A surface rich in arginine poses a particular problem for an antibody. Each guanidinium group is costly to strip of water, so a binder that covers one usually has to supply a carboxylate or hydrogen bonds in return. The site considered here, on a bacterial flavin reductase like domain-containing protein, mixes such arginines with acidic residues, a few hydrophobic side chains and a glycine-rich loop. The binder is an antibody Fv, with its heavy chain (HC) and light chain (LC) each numbered sequentially. All structures and binding effects described here, however plausible, are computed rather than measured.

Target sequence: MVEYDDFRSGMRRLAAGVSIISTMGNDGPLGITATAVTSLSPDPPSVLCCVNKNLRVGNAIQDNRRFCLNMLRQEHHELARRFAGMDGHRGPDKFSEGGWVDLPSGTPALSDSLVSFDCELDRVIEAGTHYVLIGRITEIRLGELGNPLVYCDGTFSSLLPL

Starting Fv: VH: QVQLVQSGAEVKKPGSSVKVSCKASGYTFTDYLMNWVRQAPGQGLEWMGEIYPNDGRAYYNEKFKAKATITADKSTSTAYMELSSLRSEDTAVYYCARRPTHFMNYFDYWGQGTTVTVSS VL: DIQMTQSPSSLSASVGDRVTITCRASQDIYNELNWYQQKPGKAPKLLIYYADKLQSGVPSRFSGSGSGTDFTFTISSLQPEDIATYFCQQGEYNPLTFGGGTKVEIK

A model of the two together, with the target as the first chain:
């Protein structure tokens, strides 16, 4: 049986791009920093992300059937900390920084992301501690080119040329 | 098993400072936020602030921002809180407490507490 | 700061009694409400998180309910070892804040 701390140590080896998953809840915008995200299919165009079942953002997405996946630049490392609960800001105060705009769908998006995928929720799978959320991409906001924000070994990093 | 072991009781004069330690074991120290909570005699609990040992960044309750300095030493898996310019109202038990993950704002493990007594 | 108002401040009950403690937040904290037990001379111990989720190793006689601003903590059948002070705590807003506590005694 795998101990929880061994699992976490193993997962720290996974280098991952950092995103913020955003949605509009009944009481205003909600969002969470996530690394468990991936392209799923080009036909239909879709993404997959995982959200802890205890968080309001997952329930809000299921209720309104929409979310935005905002892929972050290296310059967004403080914003990533904020939406991960790492900077001491909690609740609605998270959105006090960053350029957040409402898409035509009503979903909040980060205006200066590398790219934002506006999604309609296609499928939800409950798996252990998390929901697996499959989103059908309905609109893409492609941002300026830039260096992505990466998370590896418990730290936020950027890419360096080889 | 997770353990948080704090330094021993302190008796201090007004105007001095004190540094309380919290040594963590049984988990990866740099993966969890460490928090400090005080309890004045016969009183409730007050959150003072937190540190993420991975990056050394601390965040404070505004009430304690001028009083407390929270630090962490990754090499010894130890968090510290220093209280400056001690006054009698700083007499309390000070606890360290761990958050289980960075998305969860509850304290799953607590140190035994350190009594700081400030008297002339 | 979010004010957390606990009621009652103290109570006495007999072994086997159902004990109910309430906690009211000064504004909506959704489900970000936790409950702790503190025995005399000891550190607090987490019992309930996210309003209604039981921490591992905590007896099933302890439960929590509520959302928004009004929360309830219940001991279904009070035991002698449950003599303690119980605190609620909100996690939605900085600073994190605790209720004033409820001291539970055996008659």

The starting design is the initial running best. Trial 1 makes the substitution HC Arg57Lys in CDR-H2, where the arginine forms a salt bridge with target Glu78 and lies against the like-charged target Arg81. Following this substitution, the target is predicted to be bound about as well as by the running best. Lysine keeps the same contacts, favorable and unfavorable, which suggests that either long cation serves. Arg57 stays.

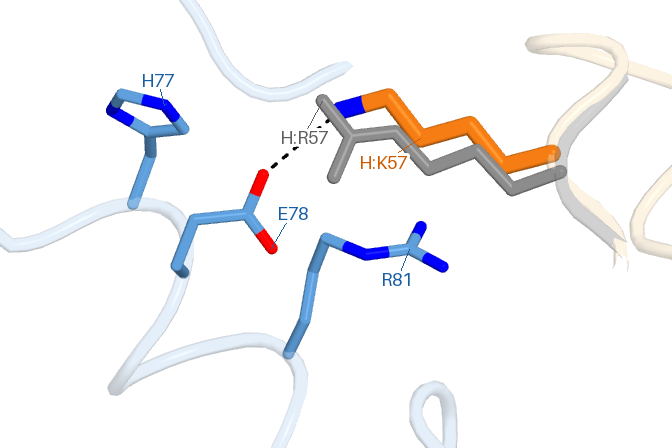
HC Arg57Lys beside target His77, Glu78 and Arg81, with the old side chain in gray, the new one in orange and target residues in blue. Here and below, any dashes link polar atoms that lie close in one sampled model; the text goes by what most predictions agree on, which may be fewer bonds.

Trial 2 tests LC Leu96Phe in CDR-L3. The leucine rests against Arg90, in the target's glycine-rich loop. With phenylalanine, the design likely ranks below the running best as a binder. No reliable bound structure emerges, so the reason is uncertain, but a rigid ring may fit poorly in the space that leucine fills. Leu96 is retained.

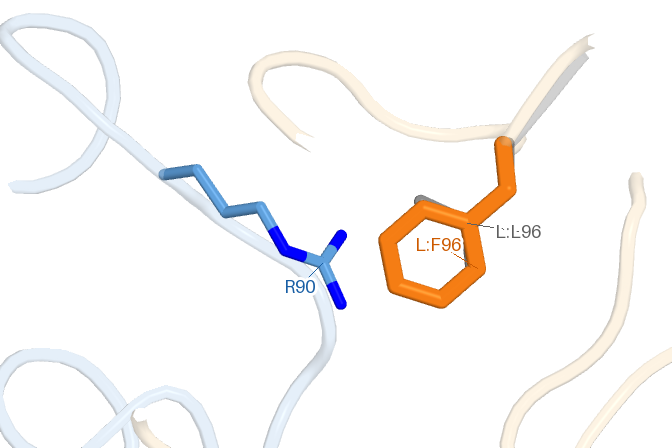
LC Leu96Phe and target Arg90.

Trial 3, HC Tyr59Arg, replaces a CDR-H2 ring that lies over target Asp87 and Gly88. The binder with this substitution should bind the target far less avidly than the running best. The complex cannot be modelled with confidence. Although an arginine might seem a natural partner for Asp87, a flat ring probably suits the exposed backbone of this loop better, and the tyrosine stays.

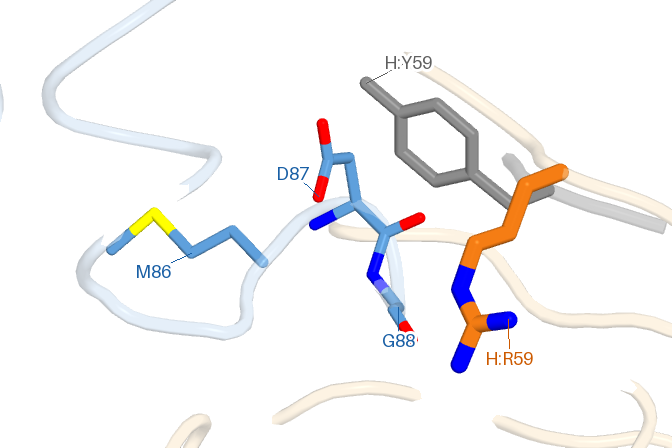
HC Tyr59Arg with target Met86, Asp87 and Gly88.

In trial 4, HC Asp55Ser alters the CDR-H2 residue that forms a salt bridge with target Arg81. Set against the target, the variant shows a large predicted loss in affinity, and its placement is uncertain. Serine cannot neutralize Arg81, which presumably leaves the repulsion from HC Arg57 uncompensated. Asp55 is kept.

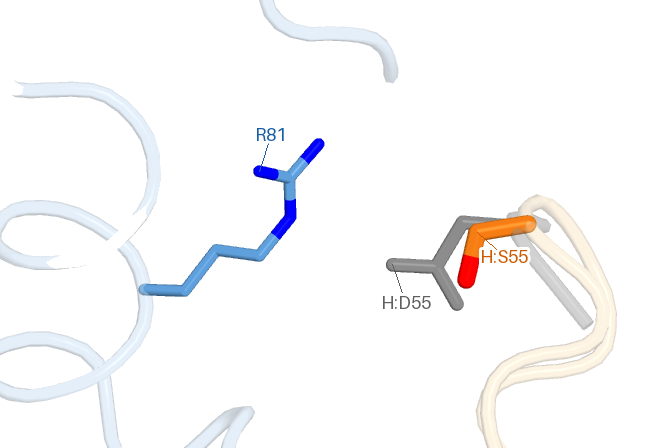
HC Asp55Ser near target Arg81, with the variant laid onto the earlier design's pose.

Trial 5 introduces HC Tyr52His, also in CDR-H2, where the tyrosine contacts target Met86. Following this change, the target is expected to be bound far worse than by the running best. No dependable binding geometry is found. The smaller, more polar imidazole is plausibly a poor cover for a methionine, and Tyr52 remains.

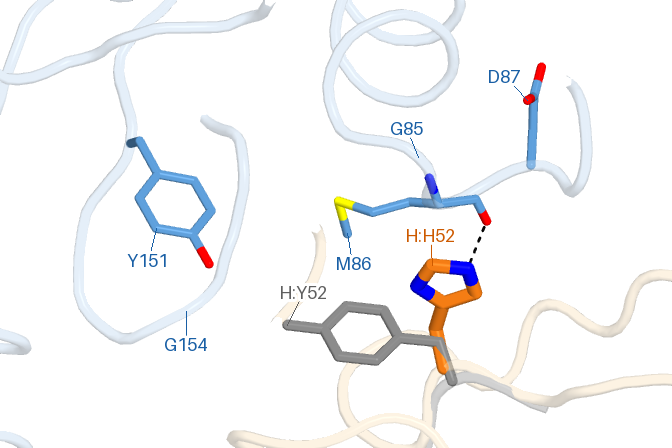
HC Tyr52His among target Gly85, Met86, Asp87, Tyr151 and Gly154.

Trial 6 moves to CDR-H3 with HC Met104Glu. The methionine only grazes target Asn52 and Asn54. With glutamate, the design likely ranks above the running best as a binder. The new side chain is just as lightly engaged, so the contacts do not explain the gain, though a carboxylate may be more at home beside two amides than a hydrophobic chain is. Glu104 is carried forward.

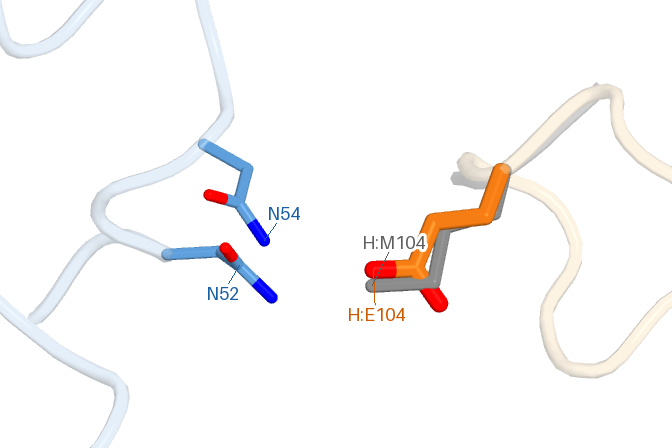
HC Met104Glu near target Asn52 and Asn54.

Trial 7 is HC Asn54Tyr in CDR-H2. In the running best, this asparagine brushes target Asp153, Gly154 and Thr155. The binder with tyrosine should bind less avidly than the running best. The ring settles against Gly154 and Thr155, while HC Asp31 gains packing against target Arg8 and HC Tyr32 loses it. The added bulk may nudge the neighboring CDR-H1 out of position, so more local contact need not mean a better interface. The asparagine stays.

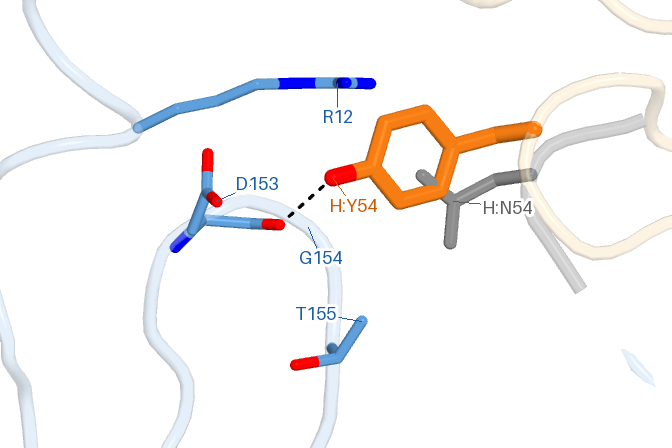
HC Asn54Tyr with target Arg12, Asp153, Gly154 and Thr155.

Trial 8 makes HC His102Phe in CDR-H3, where the histidine sits against target Gly85 and Met86. For this variant, the prediction is essentially no change in affinity. Phenylalanine keeps the contact with Met86 but not with Gly85, so a more hydrophobic ring may be offset by a less complete fit. The running best keeps His102.

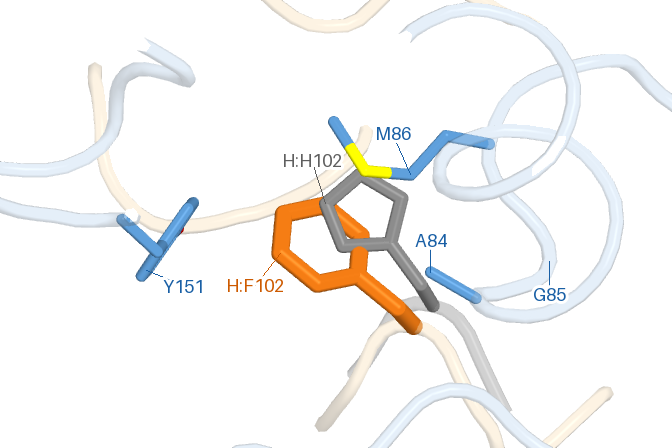
HC His102Phe with target Ala84, Gly85, Met86 and Tyr151.

Trial 9, HC Phe103Ser, changes the next residue, whose ring meets a hydrophobic patch formed by target Ile32, Leu55 and Ala84. Following this substitution, the target is predicted to be bound better than by the running best. Of those packing partners, serine retains only Leu55. However, HC Glu104 now forms a hydrogen bond with target Asn54, while HC Tyr32 loses one with target Arg8. The smaller side chain probably lets CDR-H3 settle into a position that suits the glutamate. Ser103 joins Glu104 in the running best.

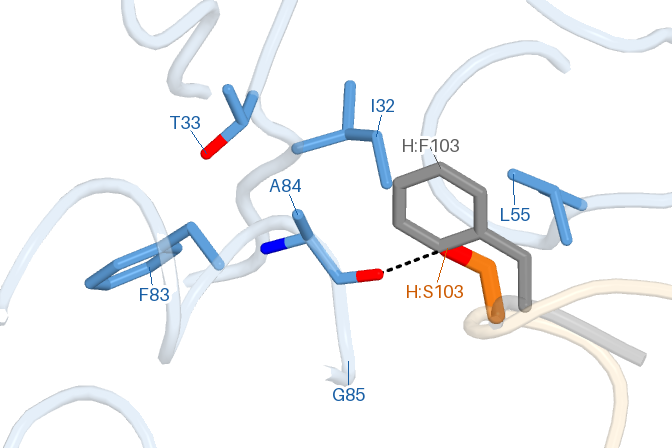
HC Phe103Ser among target Ile32, Thr33, Leu55, Phe83, Ala84 and Gly85.

Trial 10 tests LC Tyr50His in CDR-L2, where the tyrosine leans on target Asn54. With histidine, the design likely ranks far below the running best as a binder. The model offers no trustworthy complex to inspect, but the shorter ring may fail to cover the asparagine. Tyr50 is retained.

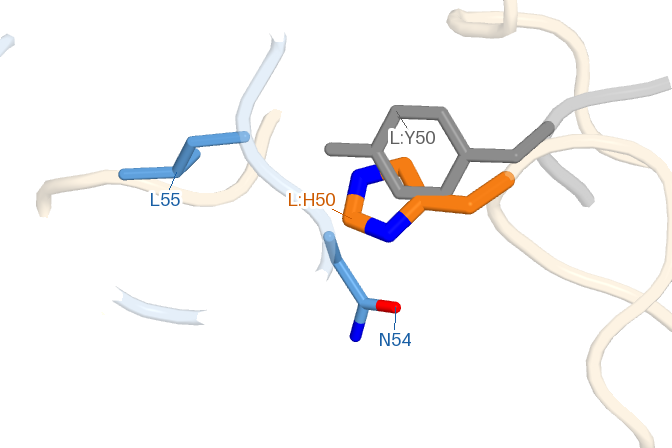
LC Tyr50His beside target Asn54 and Leu55.

Trial 11 returns to the leucine against target Arg90 with LC Leu96Met. The binder with methionine should bind less avidly than the running best. Methionine still touches Arg90, but salt bridges are lost between HC Glu50 and that arginine and between HC Asp31 and target Arg8, along with the hydrogen bond from HC Glu104 to target Asn54. New links from HC Tyr32, LC Asp28 and LC Tyr30 to target Arg8, Arg56 and Asn59, respectively, apparently do not compensate. Since phenylalanine also fares worse, leucine's compact, branched shape may be what seats Arg90 among its partners. Leu96 stays.

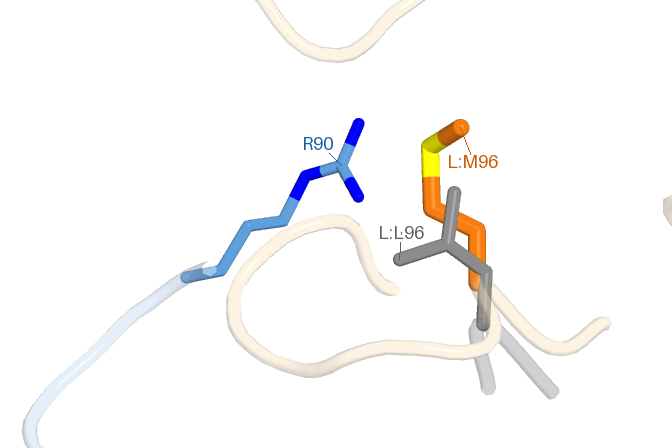
LC Leu96Met and target Arg90.

In trial 12, LC Tyr30Arg replaces a CDR-L1 residue that forms a hydrogen bond with target Asp27 and lies against both it and target Arg56. The computed result for this variant is a large loss in affinity, with no well-supported bound arrangement. Any attraction to Asp27 is probably outweighed by losing the ring and placing a positive charge beside Arg56. Tyr30 is kept.

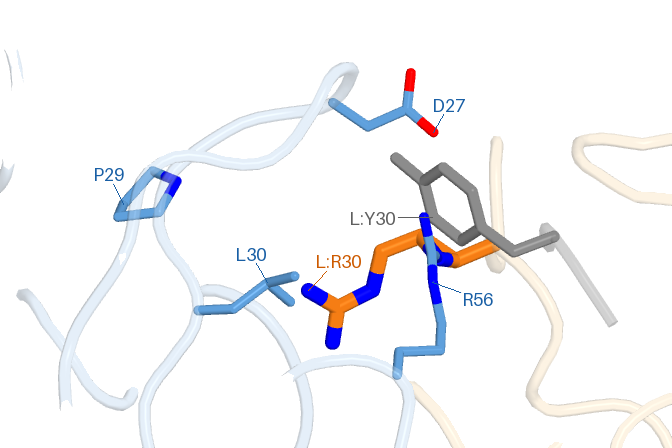
LC Tyr30Arg with target Asp27, Pro29, Leu30 and Arg56.

Trial 13, HC Glu50Asp, shortens the CDR-H2 carboxylate that pairs with target Arg90. Following this substitution, the target is expected to be bound worse than by the running best. Aspartate makes no persistent contact with the target. LC Asn94 and Leu96 also lose their packing against Arg90, and LC Tyr93 leaves target Pro92, although LC Tyr30, Lys53 and Asn94 gain contacts elsewhere. The charge is unchanged, so the missing methylene group seems to put it out of reach. Glu50 remains.

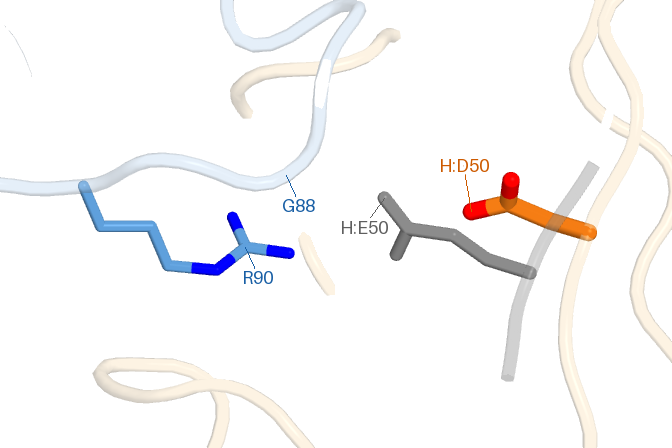
HC Glu50Asp near target Gly88 and Arg90.

Trial 14 repeats HC His102Phe, now with Ser103 alongside. The histidine again rests on target Gly85 and Met86. With phenylalanine, the design likely ranks above the running best as a binder. This time the ring keeps both contacts, while LC Tyr30 gains a hydrogen bond to target Arg56 and loses its packing against target Asp27. The background differs from that of trial 8 only at HC position 103, which suggests that the smaller neighbor lets the hydrophobic ring seat fully. Phe102 is carried forward.

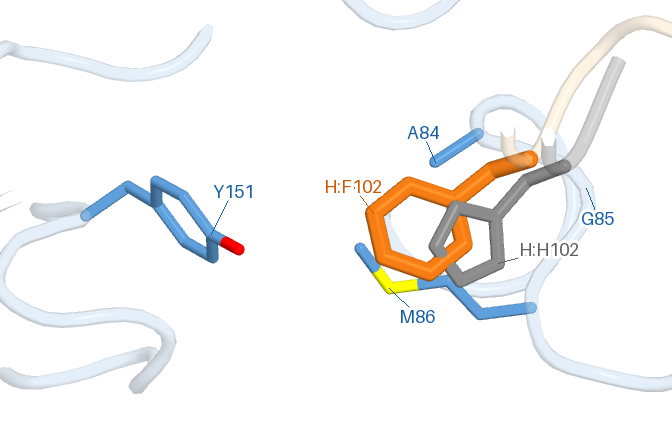
HC His102Phe with target Ala84, Gly85, Met86 and Tyr151.

The best design overall therefore carries HC His102Phe/Phe103Ser/Met104Glu and is predicted to bind far better than the starting Fv. In its confidently modelled interface, HC Ser103 forms a hydrogen bond with the backbone of target Ala84, and HC Glu104 bonds to both target Asn52 and Asn54.

Final Fv: VH: QVQLVQSGAEVKKPGSSVKVSCKASGYTFTDYLMNWVRQAPGQGLEWMGEIYPNDGRAYYNEKFKAKATITADKSTSTAYMELSSLRSEDTAVYYCARRPTFSENYFDYWGQGTTVTVSS VL: DIQMTQSPSSLSASVGDRVTITCRASQDIYNELNWYQQKPGKAPKLLIYYADKLQSGVPSRFSGSGSGTDFTFTISSLQPEDIATYFCQQGEYNPLTFGGGTKVEIK

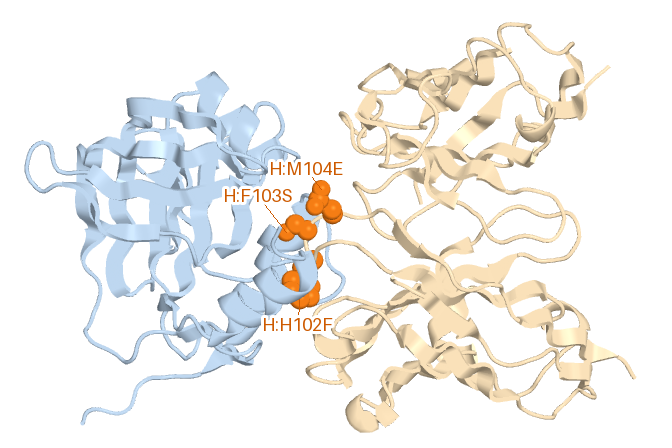
The final complex, with the target in pale blue, the binder in pale orange and side chains that differ from the start as orange spheres.

The predictions favor a binder that meets this target's arginines with carboxylates of suitable reach: HC Asp55 for Arg81, and the full length of HC Glu50 for Arg90, with LC Leu96 alongside. HC Asp31 pairs similarly with target Arg8 and Arg12, and LC Glu92 with target Arg56, though neither was varied. Tyrosine is preferred at HC 52 and 59, along the target's glycine-rich loop, and at LC 30 and 50, by target Arg56 and Asn54. Either arginine or lysine serves at HC 57, facing target Glu78. In CDR-H3, the favored arrangement is a hydrophobic ring at 102 against target Met86, a small polar residue at 103, and an acid at 104 facing the two target asparagines. The predictions argue against exchanging those tyrosines for histidine or arginine, removing or shortening the paired carboxylates, adding bulk at HC 54, and reshaping LC Leu96.